Interviewer: The target is a DUF7832 domain-containing protein from Gammaproteobacteria.

Target sequence: MSKTYAKLQLHGEDRNAEKLGAYIAWLIANDLMSDYQIKVCGADIAMVRMQAMTGPAFLTTVLDGEFKQSQLNDLGQLFSEHYFMTDKYTEDYGSCQYEGDDEWHRFDELSPKISAAFRLWKQPATKKGMAKIIQFPFGKKR

Starting minibinder: MSYAERVRRIRSFEELLELFEEVLYGRRGSEEVLEEVERDGRSGDNRRHRRQVDALEFLIEIYAQ

Co-folded model of the target and the binder:
């Protein structure tokens, strides 16, 4: 059946509602949810798109705390397996400076990072190779 | 009041749904409403307004078409 990418953890050091919810809000904003998920919870998805509901709230109340492969369309699955299911999302999430409790302020800082990773991942392999070659080896001189 | 002006005044999801239902069951076609609302949304730099236009477009795409 559908594999589980992550489950909501509400308490303790493994608490992940904000991290997981923010990614899901990005997926919703970028049209990566499955047709089935749109059909059964389209109104809630619209709420998230207009920022009337947060990603953590959507995860908790609409997805019943479970982020699954079947909730995404094919492109969303491929990207999530490349990005979310590896260290890449955790690195981008951890690089954010905002430490407050405003989910949409956090999203404003985080969303561009996810979008940049998505654009890089979608590039033809030749362009990805060119980007690596162009990277200067001198560290922070620029 | 135009649909574009009504979208600008929306402050809650319930108000968005009321407008959507009028489009769904009203006499104007959803394409005509979308063109008006998109034209207004593209001319402004209010991020909240653009999100409201986006949410309305989303609902129309999945329920009216």
């Amino acid at each position: 059946m559908s594999k589980t990418y992550a489950k909501l953890q509400l308490h303790g050091e493994d608490r992940n509602a904000e991290k997981l919810g923010a990614y899901i809000a990005w997926l919703i904003a970028n049209d990566l949810m499955s047709d089935y998920q749109i059909k059964v919870c389209g109104a809630d998805i619209a709420m998230v798109r207009m920022q009337a509901m947060t990603g953590p709230a959507f995860l908790t109340t609409v997805l019943d705390g479970e982020f699954k492969q079947s909730q995404l369309n094919d492109l969303g699955q491929l990207f999530s397996e490349h990005y979310f299911m590896t260290d890449k999302y955790t690195e981008d999430y951890g690089s954010c400076q905002y430490e407050g409790d405003d989910e949409w302020h956090r999203f404003d800082e985080l969303s561009p990072k996810i979008s940049a990773a998505f654009r890089l991942w979608k590039q033809p392999a030749t362009k990805k190779g060119m980007a690596k070659i162009i990277q200067f080896p001198f560290g922070k001189k620029r | 009041m135009s649909y574009a002006e009504r979208v600008r005044r929306i402050r809650s999801f319930e108000e968005l749904l009321e407008l959507f239902e009028e489009v769904l069951y009203g006499r104007r076609g959803s394409e005509e409403v979308l063109e008006e609302v998109e034209r207004d949304g593209r001319s402004g730099d209010n991020r909240r307004h653009r999100r409201q236009v986006d949410a309305l477009e989303f609902l129309i795409e999945i329920y009216a078409q």

Designer: All structures and binding outcomes here are computed predictions, not measurements.

Interviewer: The first design is D54A. What does that residue touch?

Designer: Binder Asp54, in helix 4, forms a salt bridge with target Arg49. With alanine, predicted binding is much weaker than at the start, and the complex cannot be modelled reliably. Losing the carboxylate probably leaves Arg49 without a partner that helps position the helix.

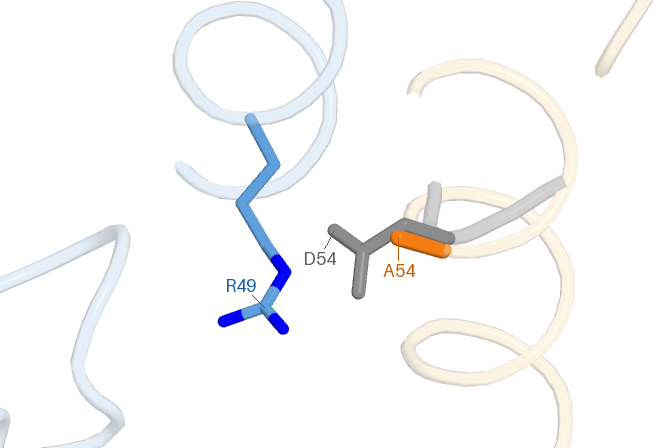
D54A beside target Arg49, with the old side chain gray, the new one orange and target residues blue. Dashes in these pictures mark polar contacts in a single prediction; a bond that most other predictions lack is treated as absent in the text.

Interviewer: What about L59Q?

Designer: Leu59, on the same binder helix, rests against target Ala46. This design ranks far lower, with no dependable placement on the target. Glutamine's polar amide is probably costly to bury against a methyl group, which offers no hydrogen bond.

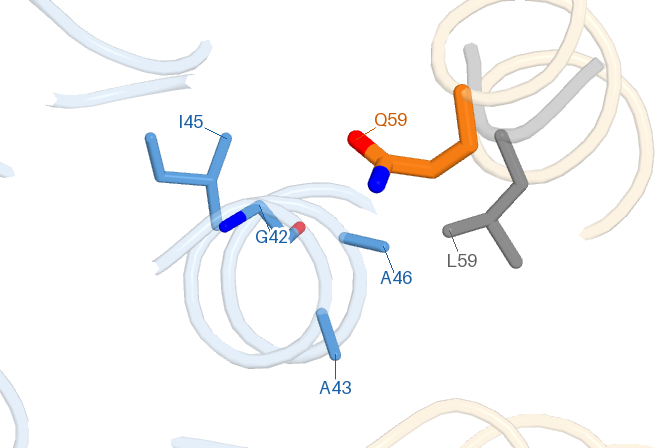
L59Q with target Gly42, Ala43, Ile45 and Ala46.

Interviewer: And I62V, further along helix 4?

Designer: Binder Ile62 contacts target Ile38. Predicted binding is improved, and this becomes the current lead. Valine keeps that contact, while binder Tyr63 now lies against target Gly42 and hydrogen-bonds to the backbone of Gly42 and Ala43. Trimming one carbon may let this end of the helix settle closer.

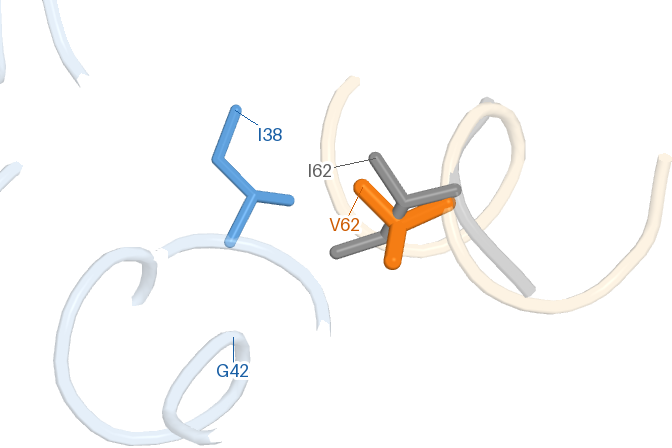
I62V with target Ile38 and Gly42.

Interviewer: With Val62 carried forward, what does R51Y do?

Designer: Binder Arg51, in helix 4, lies along target Met50 and Gln51. Tyrosine makes predicted binding much weaker than the current lead's, and the arrangement becomes uncertain. A rigid ring may be unable to follow the surface as arginine's long, flexible chain does, and the positive charge is gone too.

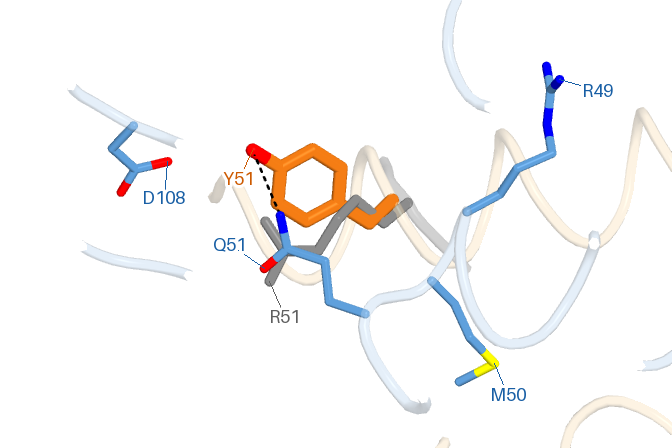
R51Y with target Arg49, Met50, Gln51 and Asp108.

Interviewer: How does Y63E fare?

Designer: It replaces the binder tyrosine that touches target Gly42 and bonds to the backbone there and at Ala43. The design ranks lower. Glu63 makes no lasting contact, probably because it has neither a ring to cover the glycine nor a hydroxyl to donate to backbone oxygens.

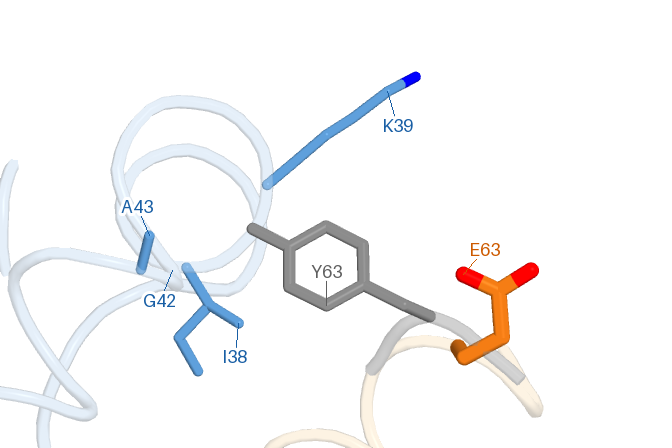
Y63E with target Ile38, Lys39, Gly42 and Ala43.

Interviewer: What happens with S12N?

Designer: Ser12, in a binder loop, only grazes target Met50. Predicted binding is essentially unchanged, so the current lead stays. Asparagine's contact is just as faint. Binder Tyr63 loses its hydrogen bond to target Ala43, without evident cost.

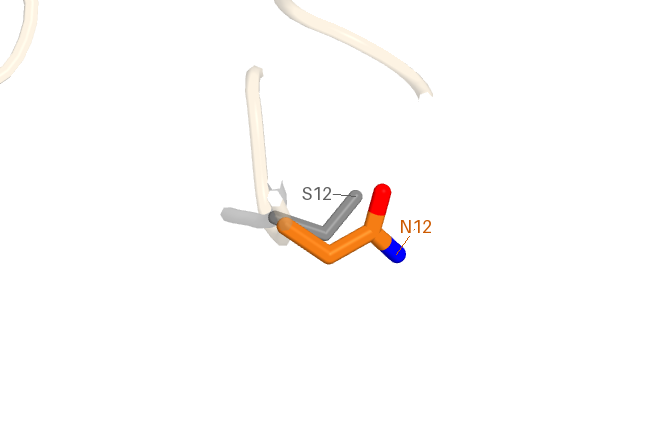
S12N, with no target residue near enough to be drawn.

Interviewer: And A55Y?

Designer: Binder Ala55, in helix 4, sits against target Met50. Predicted binding is sharply reduced, and no trustworthy complex emerges. Alanine's methyl probably fits a tight space where a tyrosine ring would push the helix away.

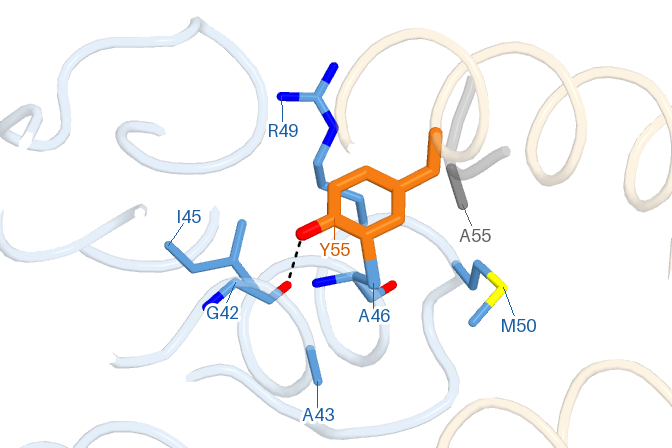
A55Y with target residues including Ala46, Arg49 and Met50.

Interviewer: Returning to binder position 51, what about R51E?

Designer: This again replaces the arginine lying along target Met50 and Gln51. It ranks far below the current lead, with no reliable docking. Glutamate is shorter and oppositely charged. Together with the tyrosine result, that suggests a need for arginine's reach, its charge or both.

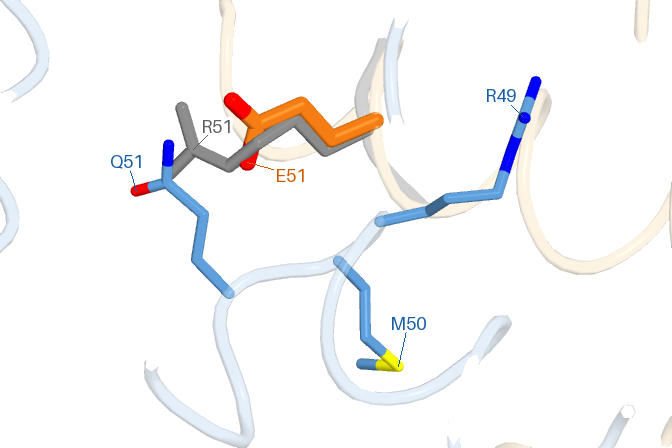
R51E laid onto the earlier design's pose, with target Arg49, Met50 and Gln51.

Interviewer: What does A55W do?

Designer: It puts tryptophan where the binder's alanine meets target Met50. Predicted binding is much weaker, and the binder's placement is unresolved. Both large aromatics give this result, which points to a shortage of room.

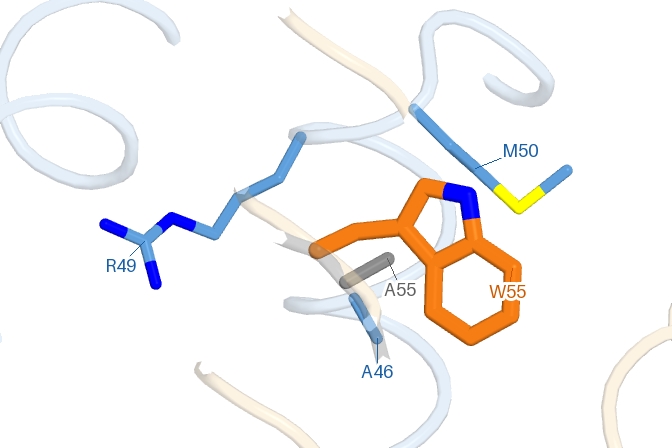
A55W with target Ala46, Arg49 and Met50.

Interviewer: And F58W?

Designer: In the current lead, Phe58 of helix 4 nestles among target Ile38, Gly42, Ile45, Ala46 and Arg49. The design ranks far lower and yields no convincing complex. Tryptophan is still aromatic, but its larger double ring probably overfills a hollow that suits phenylalanine.

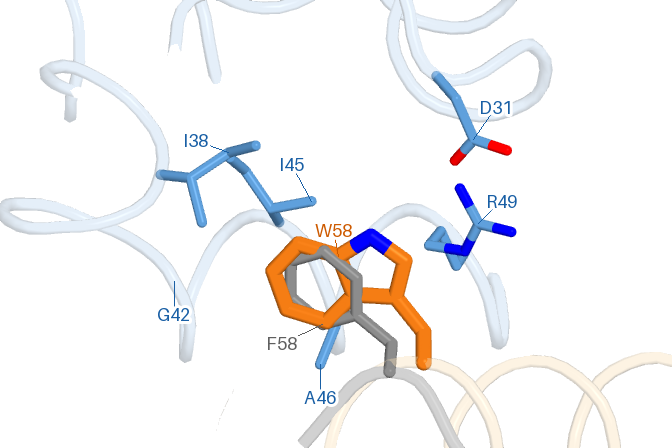
F58W with target residues including Ile38, Gly42, Ile45, Ala46 and Arg49.

Interviewer: How about Q52V?

Designer: Binder Gln52, in helix 4, just brushes target Met50. Predicted binding is stronger, making this the current lead. Valine's contact is equally marginal, so the contacts don't explain the gain. A nonpolar side chain may simply suit the edge of this hydrophobic patch.

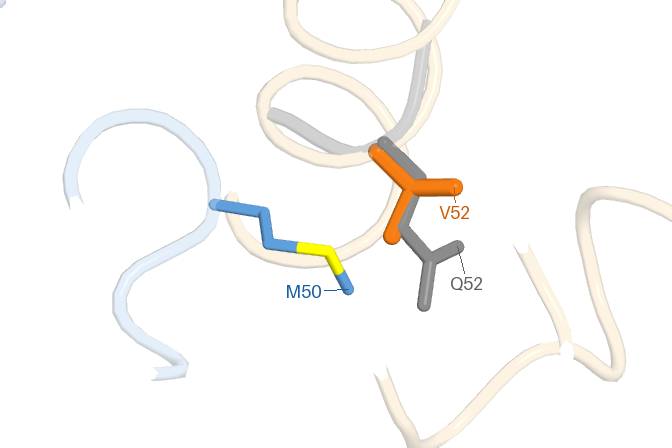
Q52V beside target Met50.

Interviewer: With Val62 and Val52 in place, what does G41A do?

Designer: Gly41, in binder helix 3, has no persistent contact with the target. The design ranks higher and becomes the current lead. Ala41 makes no lasting contact either. Alanine favors helices more than glycine does, so it may steady the binder's own fold.

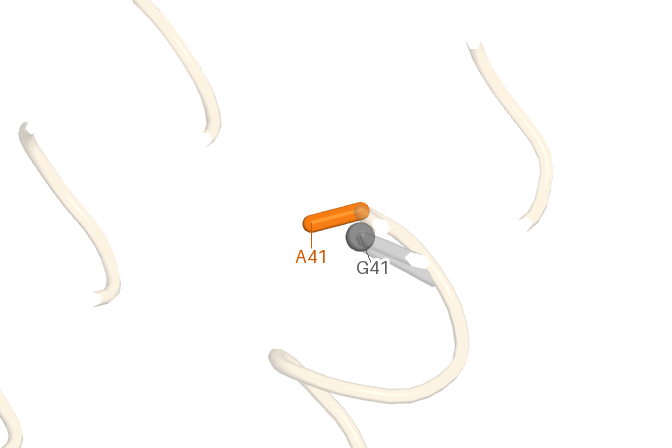
G41A, with no target residue close enough to appear.

Interviewer: Keeping Ala41, what about G26S?

Designer: Gly26 lies in a binder loop and doesn't regularly meet the target. Predicted binding stays about the same, and the mutation isn't kept. Serine also stays off the interface, and the loop apparently tolerates it.

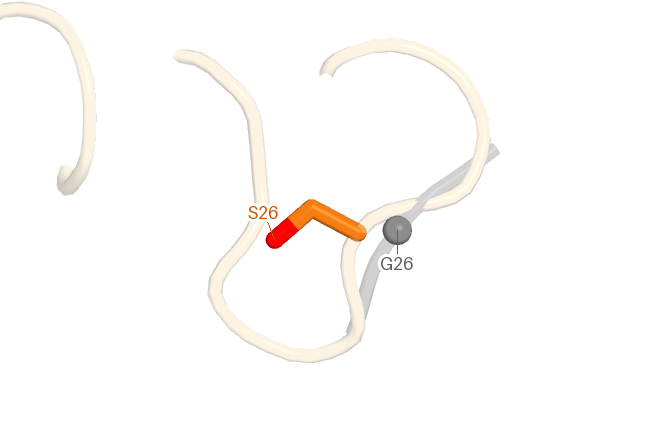
G26S, with no target residue within drawing range.

Interviewer: What does S12N do on this background?

Designer: The binder's loop serine still only skims target Met50. Predicted binding is again unchanged, so serine stays. Asparagine skims Met50 too, suggesting that either small polar residue fits at this rim.

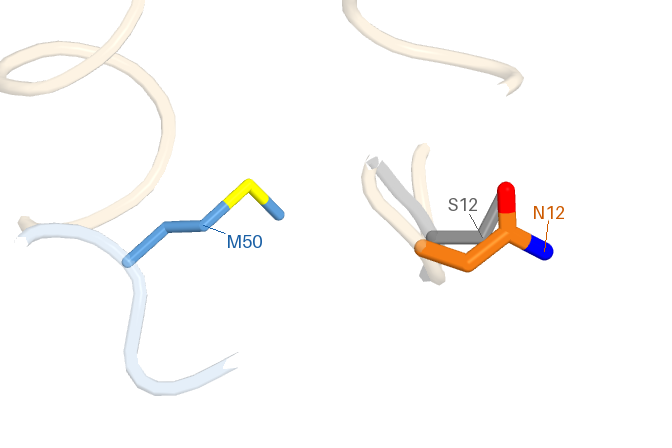
S12N beside target Met50.

Interviewer: And N46V?

Designer: Asn46, in a binder loop, makes no sustained target contact. Predicted binding is reduced. Valine doesn't engage the target either, but the binder shifts. Its Phe13 loses target Ala43, Ala46 and Met47, while its Val33 meets Ala43 and Met47 and its Glu36 meets Met50. Asparagine may support a loop shape that branched valine disfavors, and the new contacts apparently don't compensate.

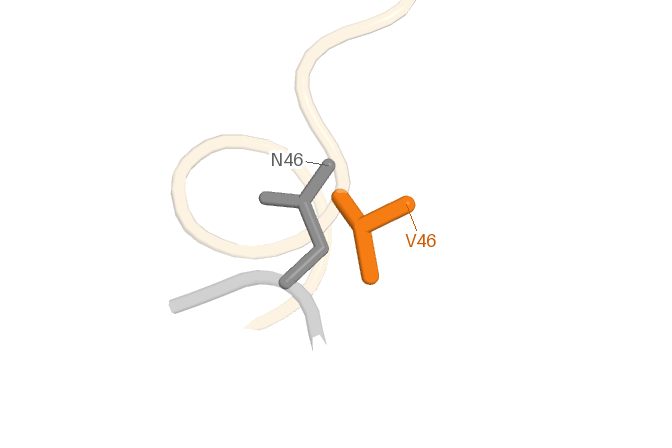
N46V, with no target residue near enough to show.

Interviewer: What happens with L16A?

Designer: Leu16, in binder helix 2, presses against target Met50. The design ranks far lower, with no credible bound arrangement. Alanine is probably too short to reach the methionine, leaving a gap in the hydrophobic packing.

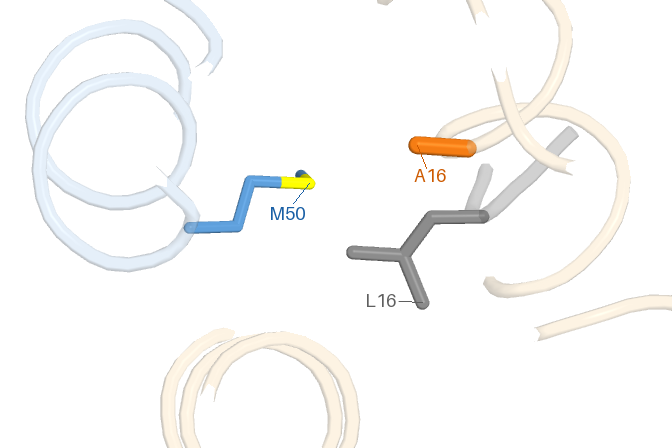
L16A beside target Met50.

Interviewer: And F13L, on the same helix?

Designer: Binder Phe13 covers target Ala43, Ala46, Met47 and Met50. Predicted binding is much weaker, and the complex is too uncertain to read contacts from. Leucine is hydrophobic too, so this patch seems to need the breadth of a flat ring, which also pairs well with methionine.

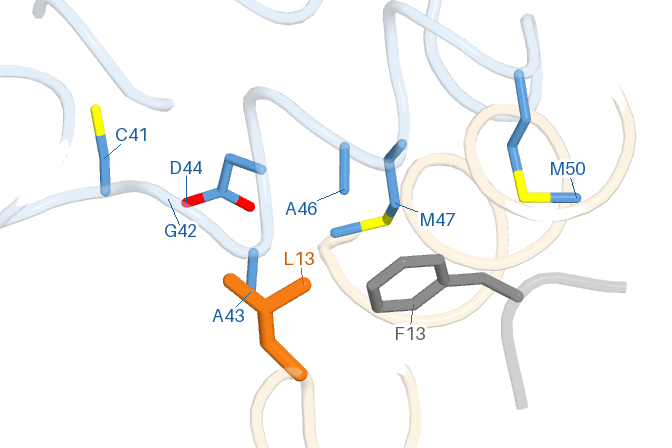
F13L laid onto the earlier design's pose, with target residues including Ala43, Ala46, Met47 and Met50.

Interviewer: What about F13E?

Designer: It puts a charge in place of the ring covering those target alanines and methionines. Predicted binding is greatly reduced. Glu13 keeps only the Met47 contact and sits near the like charge of target Asp44, although binder Ala55 gains a contact with target Ala46. As with leucine, losing the ring is the likely cause, and repulsion may add to it.

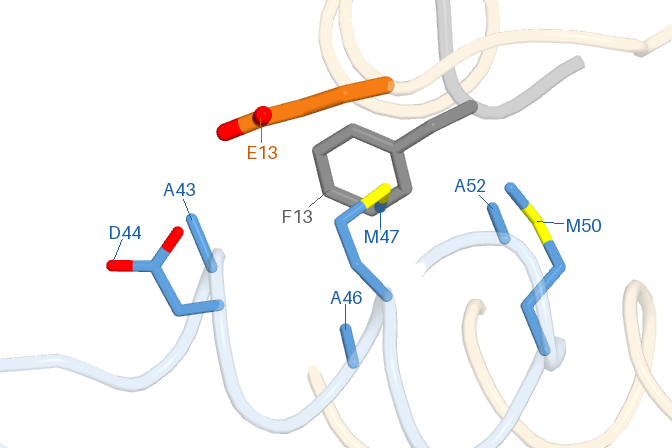
F13E with target residues including Ala43, Asp44, Ala46, Met47 and Met50.

Interviewer: Which design is best overall?

Designer: The one combining I62V, Q52V and G41A. It ranks far higher than the start, with a confidently predicted interface.

Its sequence is: MSYAERVRRIRSFEELLELFEEVLYGRRGSEEVLEEVERDARSGDNRRHRRVVDALEFLIEVYAQ

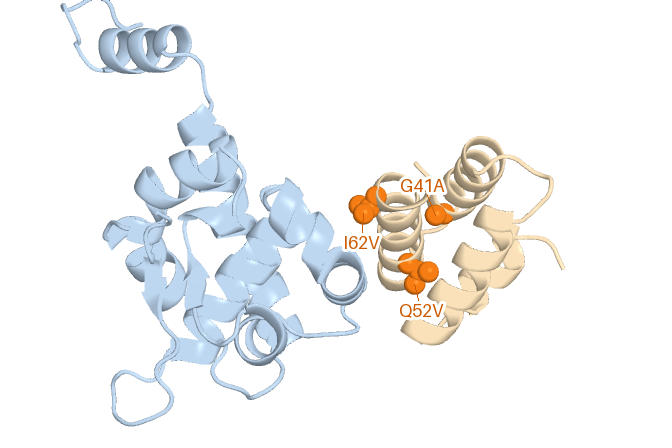
The final complex, with the target pale blue, the binder pale orange and side chains that differ from the start as orange spheres.

Interviewer: So what does this target want from a binder?

Designer: The predictions favor close-fitting hydrophobic side chains from binder helices 2 and 4 against the target's helical face from Ile38 to Met50. That means phenylalanine at 13 over the alanines and methionines, and at 58 between Ile38 and Arg49. It also means Leu16 and a small Ala55 against target Met50, Leu59 against Ala46, and Val62 against Ile38.

Around that core, they favor binder Asp54 paired with target Arg49, and binder Tyr63 covering Gly42 and bonding to the Ala43 backbone. Binder Arg51 lies along target Met50 and Gln51, hydrogen-bonding to the latter in the final model. Binder Arg47 forms a salt bridge with target Asp108, though no mutation tests it. Val52 at the rim and Ala41 within helix 3 are also favored, perhaps indirectly.

The predictions argue against bulky rings at binder position 55, a larger ring at 58, smaller side chains at 13 or 16, and polar groups at 13 or 59. They also disfavor giving up Arg51, Asp54 or Tyr63, and putting valine at loop position 46, which shifts the modelled interface without touching the target.